Side-chain swaps in a minibinder against a mycobacterial DUF4345 protein

The surface covered by the binder was a mostly hydrophobic stretch of helices on a DUF4345 domain-containing protein from Mycobacteriaceae. Phenylalanines, valines and leucines lined it, with a tryptophan and an arginine toward one end and prolines toward the other. The 80-residue minibinder laid two helices across it.

Target sequence: MKALRAFGWFSGLLLIAIGLSRMALSLDSIPDGQDVNATVDSESRAAGALLIGFGIGYIEAFRRARIPAGAVRLLALTMALLGVSRLISMADVGMPHPSFTVACVVEFVAAGLTYWYATLADRGVR

Starting binder sequence: SEEFYKAAITPIAKILMKMIAEIAKEADPTVEELEALQLAVPAIAIAAQKATGNEELLKVGQEKYNEIQKLKEEKEAEDN

Co-folded model of the target and the binder:
């Protein structure tokens, strides 16, 4: 599936770009972000590193001719957890900058598309 | 900066909505899968328009929603 593979590559590259920005710029890369202390700064950069690894995982999984269904399901779960974490934040402390509302929607949509890609291996569709 | 994020949201949202429409054309989805893809498009369009104020995002969303609606109607006709 050319369109789903393009989606996976796009998602992976976007995650790497965001992760690099977060590692290099920390809270300056975040709308409404404030540099509150070294602890939060350290955690922000570490989250950026995790996003890079997550994006590499997308590219590695979606570039393969044979769909690695287990890896793709793990990517889908991780993407869904990102969306859930944003919902928890909204419930606990209120609405963030609008770009993170977009991120929440995109993360759940991406989780669904990623999961669907994994099910195509079960149906024998590439 | 605020302006950078607003500028980045627009192309990302457009690309994703277009990819969803292309996936609907290529994956031979069931009617239920088409309904899910069709709902994803306005969710992205509305969220992105609220974040950017760019009304073009609603236009792209409507266009891709209509494309998926046509595919769904065609699939329903074939299945009956």
């Amino acid at each position: 599936m050319k369109a789903l593979r393009a989606f996976g590559w796009f998602s992976g590259l976007l995650l790497i770009a965001i992760g690099l920005s977060r590692m290099a710029l920390s809270l300056d890369s975040i709308p409404d972000g404030q540099d509150v202390n070294a602890t939060v700064d350290s955690e922000s950069r570490a989250a950026g590193a995790l996003l890079i690894g997550f994006g590499i995982g997308y590219i590695e999984a979606f570039r393969r001719a044979r769909i690695p269904a287990g890896a793709v399901r793990l990517l889908a779960l991780t993407m869904a957890l990102l969306g859930v974490s944003r919902l928890i934040s909204m419930a606990d402390v209120g609405m963030p900058h609008p770009s993170f509302t977009v991120a929440c929607v995109v993360e759940f949509v991406a989780a669904g598309l990623t999961y669907w890609y994994a099910t195509l291996a079960d149906r024998g569709v590439r | 900066s605020e302006e950078f994020y607003k500028a980045a949201i627009t192309p990302i949202a457009k690309i994703l909505m277009k990819m969803i429409a292309e996936i609907a054309k290529e994956a031979d989805p069931t009617v239920e899968e088409l309904e899910a893809l069709q709902l994803a498009v306005p969710a992205i369009a509305i969220a992105a328009q609220k974040a950017t104020g760019n009304e073009e995002l609603l236009k792209v969303g409507q266009e891709k929603y209509n494309e998926i609606q046509k595919l769904k109607e065609e699939k329903e006709a074939e299945d009956n």

All structures and binding outcomes described here were computed, not measured. Each mutant was made from the current lead, the best design up to that point, and was compared with it.

Mutant 1. The swap A40Y replaced Ala40, which sat in the binder's second helix against target Val109. The mutant was predicted to bind less strongly than the starting design and was dropped. It could not be placed reliably on the target, so the cause was unclear, though the ring may have been hard to fit among these particular neighbours.

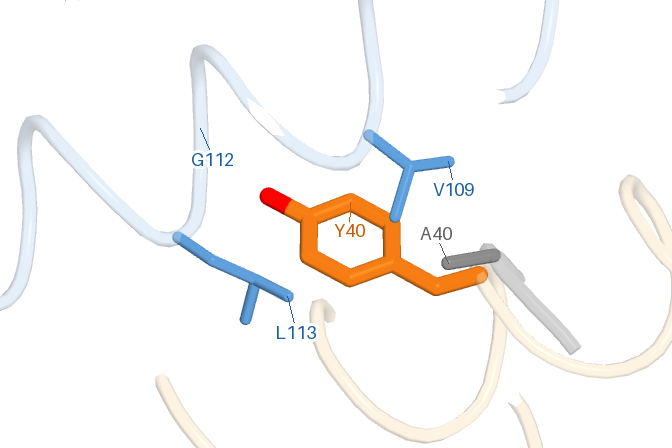
A40Y beside target Val109, Gly112 and Leu113, with the old side chain gray, the new one orange and target residues blue. These views use one predicted model apiece and draw its polar contacts as dashes; some don't hold up in repeat predictions, and the text doesn't count them.

Mutant 2. T30D changed a binder loop residue that only grazed target Arg123. With this swap, the binder was expected to hold the target less strongly. Asp30 made no lasting contact, so an acid near the arginine did not yield a salt bridge.

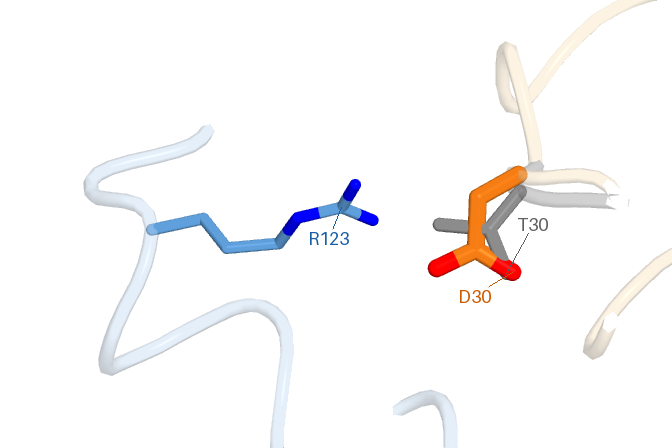
T30D near target Arg123.

Mutant 3. E22D, E26M and A47M came together. In the binder's first helix, Glu22 brushed target Ala3 and Glu26 hydrogen-bonded to that residue's backbone; in the second, Ala47 lay against target Val102 and Val105. The mutant performed far worse than the current lead in the prediction. No dependable binding arrangement emerged, and no single swap could be blamed.

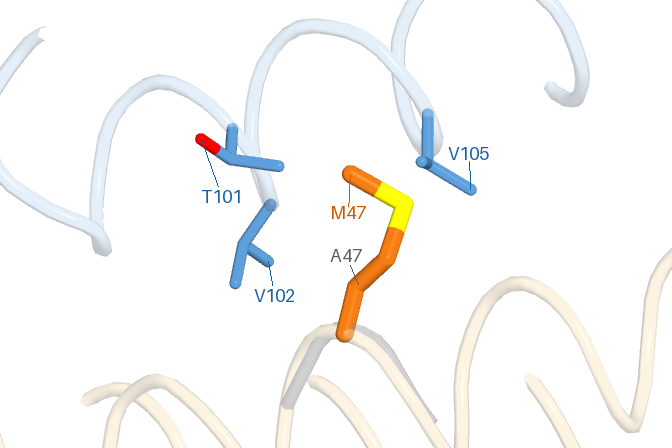
A47M laid onto the earlier design's pose, with target Thr101, Val102 and Val105.

Mutant 4. E26L, on its own, replaced the glutamate that bonded to the backbone of target Ala3. The modelled mutant engaged the target far less strongly than the current lead did, and its position was uncertain. A leucine side chain cannot form hydrogen bonds, so the swap probably removed a polar anchor at the start of the target's first helix.

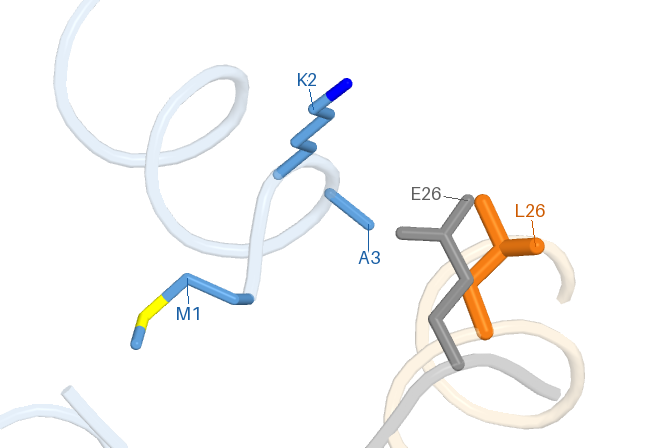
E26L beside target Met1, Lys2 and Ala3.

Mutant 5. Y5E altered the binder's first helix, where Tyr5 rested on target Pro31 and hydrogen-bonded to the backbone of target Ser29. The calculation gave reason to expect stronger binding, and this mutant became the current lead. Glu5 still rested on Pro31 but lacked the hydrogen bond, so the contacts did not explain the gain.

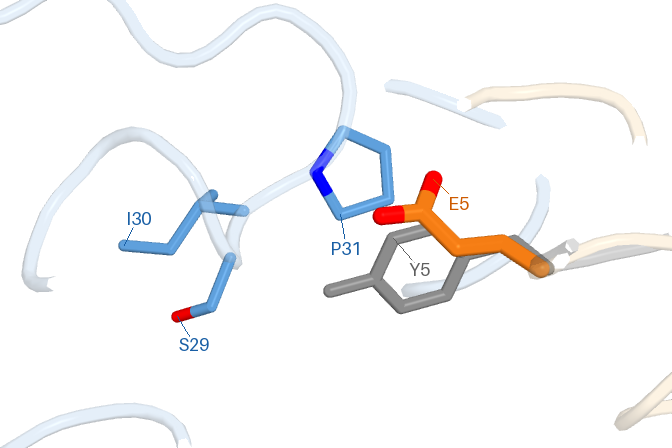
Y5E beside target Ser29, Ile30 and Pro31.

Mutant 6. A27V enlarged a binder loop residue lying against target Trp116. The prediction was that binding stayed about the same, and the swap was not kept. Val27 reached target Leu120 as well as Trp116, and binder Ala47 regained contact with target Val105, but the extra packing apparently added little.

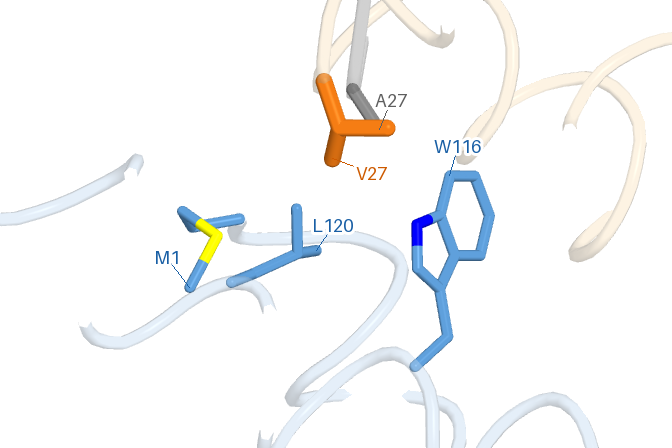
A27V with target Met1, Trp116 and Leu120.

Mutant 7. A48L replaced a second-helix alanine that scarcely reached target Val102. The mutant was predicted to bind far less strongly than the current lead, and no trustworthy complex emerged. Leucine may have crowded either the interface or the binder's own helices.

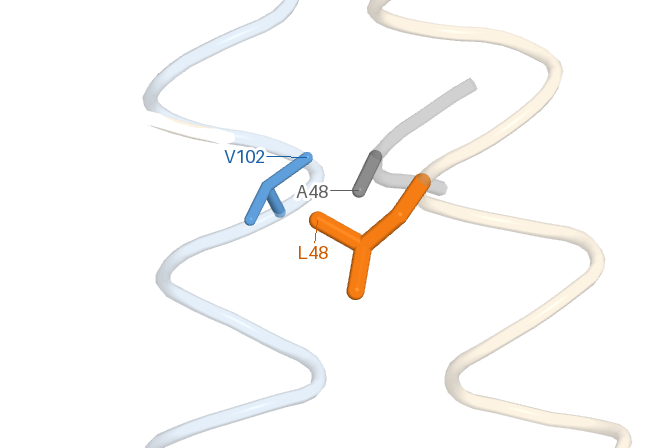
A48L near target Val102.

Mutant 8. E5F, E26S and E33R removed three binder glutamates. Glu5 touched target Pro31, Glu26 bonded to the backbone of target Ala3, and Glu33, in the second helix, made a hydrogen bond to target Trp116 and a salt bridge with target Arg123. So edited, the binder was expected to bind far more weakly, and its placement was unresolved. Arg33 could have repelled Arg123, and Ser26 may have been too short to reach the backbone, but neither swap was tested alone.

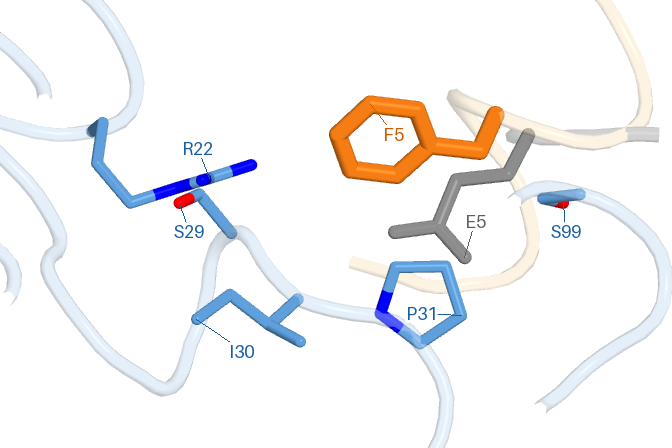
E5F with target Arg22, Ser29, Ile30, Pro31 and Ser99.

Mutant 9. E5M and E26Q changed the binder's contacts with target Pro31 and Ala3, while I44F replaced a second-helix isoleucine lying on target Val109. In the prediction, this mutant fared far worse than the current lead. Without a credible structure, the loss of two negative charges could not be separated from the added bulk of the ring.

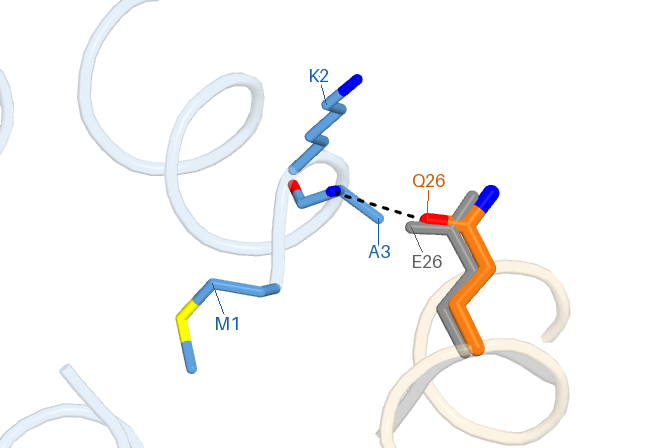
E26Q beside target Met1, Lys2 and Ala3.

Mutant 10. E2N, I23M and A43I were combined. Binder Ile23, in the first helix, nestled among target Ala3, Leu4, Leu113 and Trp116, whereas binder Glu2 and Ala43 only skimmed target His97 and Val105, respectively. The mutant was computed to engage the target far less strongly than the current lead did. It settled into no clear position, leaving each swap's share unknown.

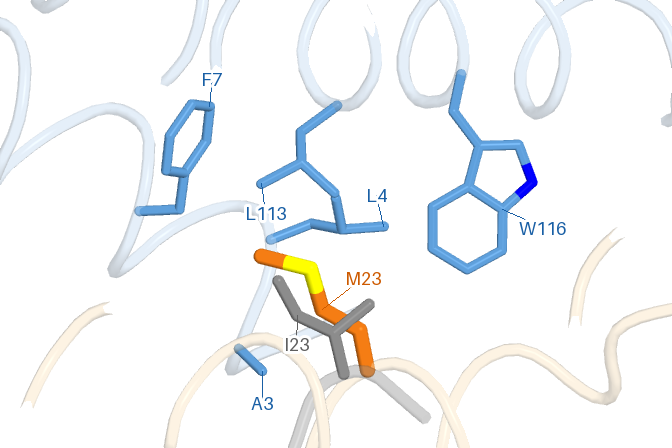
I23M among target Ala3, Leu4, Phe7, Leu113 and Trp116.

Mutant 11. A43I was next made alone, at the second-helix site that skimmed target Val105. The prediction pointed to weaker binding. Ile43 did pack against Val105, so the new contact perhaps came at the price of strain. The loss was smaller than in mutant 10, suggesting that this swap was only part of that result.

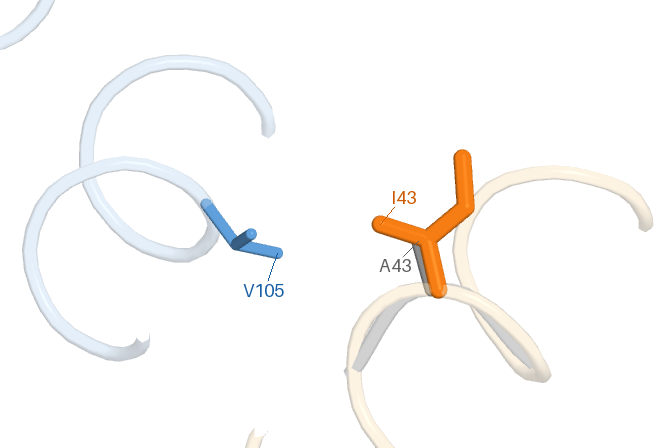
A43I beside target Val105.

Mutant 12. E5V replaced the binder glutamate resting on target Pro31. The swap was predicted to weaken binding greatly, and no reliable complex was found. Valine's poor fit to helices may have mattered, as may the loss of charge, since tyrosine had also trailed glutamate here.

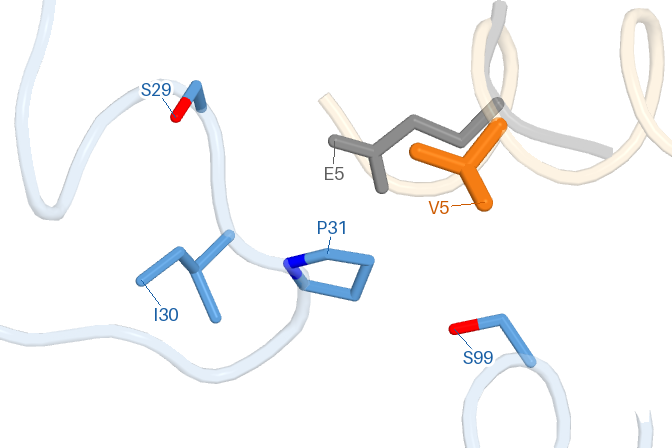
E5V with target Ser29, Ile30, Pro31 and Ser99.

Mutant 13. I23M, now alone, changed the residue surrounded by target Ala3, Leu4, Leu113 and Trp116. The mutant was predicted to bind more strongly and became the current lead, carrying Y5E and I23M. Met23 kept those partners and added target Phe7, while binder Ile20 met target Leu113 and binder Ala47 met target Val105. The longer, flexible side chain probably fitted this hydrophobic hollow better, a benefit hidden by the accompanying swaps in mutant 10.

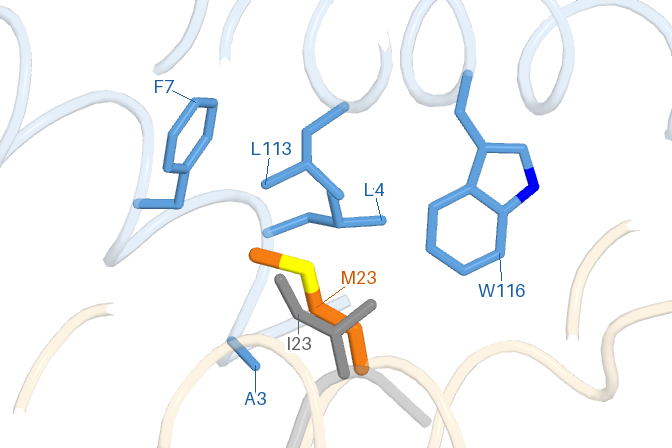
I23M with target Ala3, Leu4, Phe7, Leu113 and Trp116.

Mutant 14. I15E put a charge into the first helix where isoleucine leaned on target Phe10. With this swap, the binder was expected to bind about as strongly, and the current lead was retained. Glu15 still leaned on Phe10, plausibly using its carbon stem while its charged tip stayed in water.

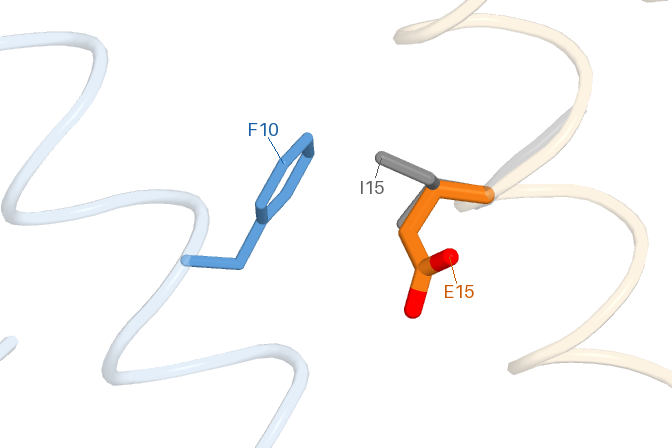
I15E beside target Phe10.

Mutant 15. E5Q, I12L and I20R all fell in the binder's first helix, where Glu5 touched target Pro31, Ile12 touched target Phe10 and Leu14, and Ile20 touched target Leu113. The mutant's computed performance was far worse than the current lead's, with no well-defined complex. Forcing arginine against a hydrophobic surface was a plausible cause, although the other swaps could have contributed.

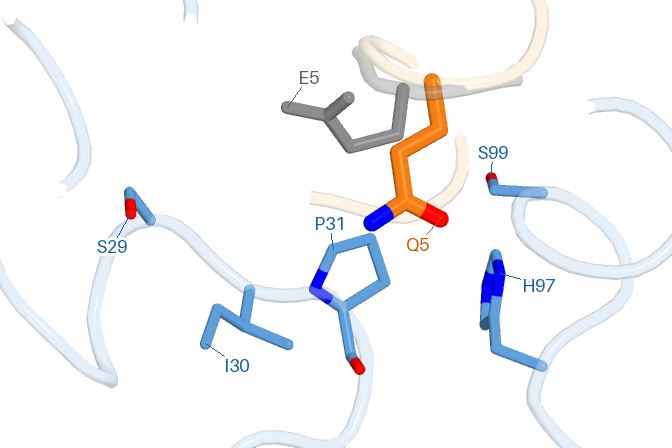
E5Q laid onto the earlier design's pose, with target Ser29, Ile30, Pro31, His97 and Ser99.

Mutant 16. M19L, A27V and A40Y were made together. Binder Met19, in the first helix, contacted target Ala6, Phe7 and Phe10; Ala27 lay on target Trp116 and Ala40 on target Val109. The modelled mutant engaged the target more strongly than the current lead did and took its place. Leu19 kept Ala6 and Phe7 but traded Phe10 for target Ala3, Val27 stayed on Trp116, and Tyr40 spanned target Val109 and Leu113. Alone in earlier leads, A40Y had been unfavorable and A27V about neutral. The changes at binder positions 19 or 23 may have helped accommodate the tyrosine, but no single swap could be credited.

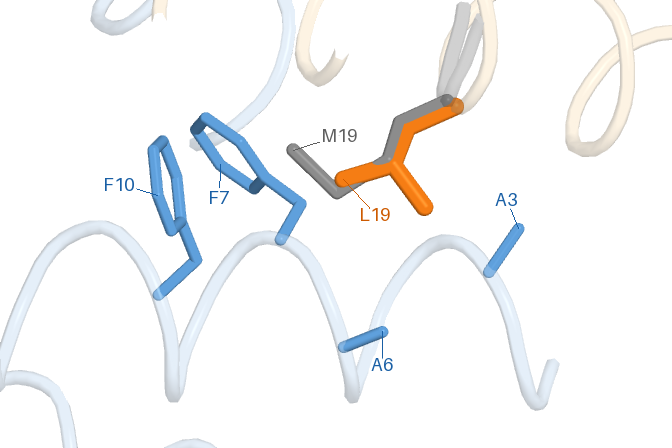
M19L with target Ala3, Ala6, Phe7 and Phe10.

Mutant 16 was the best design overall. It carried Y5E, M19L, I23M, A27V and A40Y, had a confidently modelled interface, and was predicted to bind far more strongly than the starting design.

Final binder sequence: SEEFEKAAITPIAKILMKLIAEMAKEVDPTVEELEALQLYVPAIAIAAQKATGNEELLKVGQEKYNEIQKLKEEKEAEDN

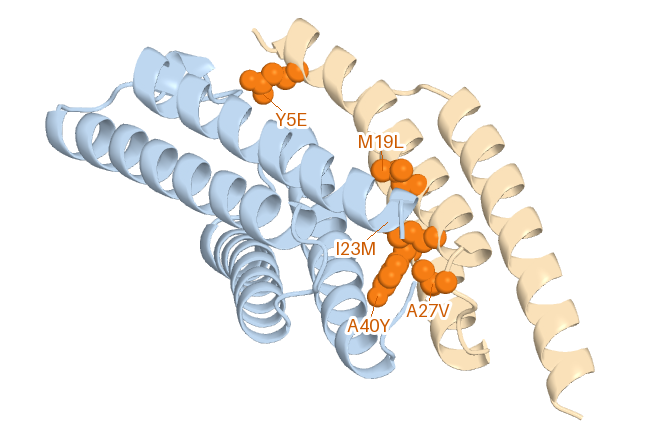
The whole final complex, with the target pale blue, the binder pale orange and the side chains that differ from the start as orange spheres.

Taken together, the predictions favored a hydrophobic binder face with glutamates at its ends. On the first helix, Ile9, Ile12, Leu16, Leu19, Ile20 and Met23 covered the nonpolar surface around target Phe7, Phe10, Val102 and Leu113, with methionine preferred to isoleucine at position 23. Binder Val27, Pro29 and Leu37 gathered around target Trp116, while Tyr40, Ile44 and Ala47 followed the target's row of valines. At the ends, the favored design had Glu5 on target Pro31, Glu26 bonded to the backbone of target Met1, Lys2 and Ala3, and Glu33 paired with target Trp116 and Arg123, though Glu33 was never changed alone. Binder position 15 accepted either isoleucine or glutamate.

The predictions disfavored hydrophobic replacements for binder Glu5 and Glu26, aspartate at position 30, and bulky side chains in place of Ala43 and Ala48. Arginine at positions 20 and 33 was suspect, but appeared only alongside other swaps. Tyrosine at position 40 was favored only in combination, so a swap's predicted effect depended on the binder in which it was made.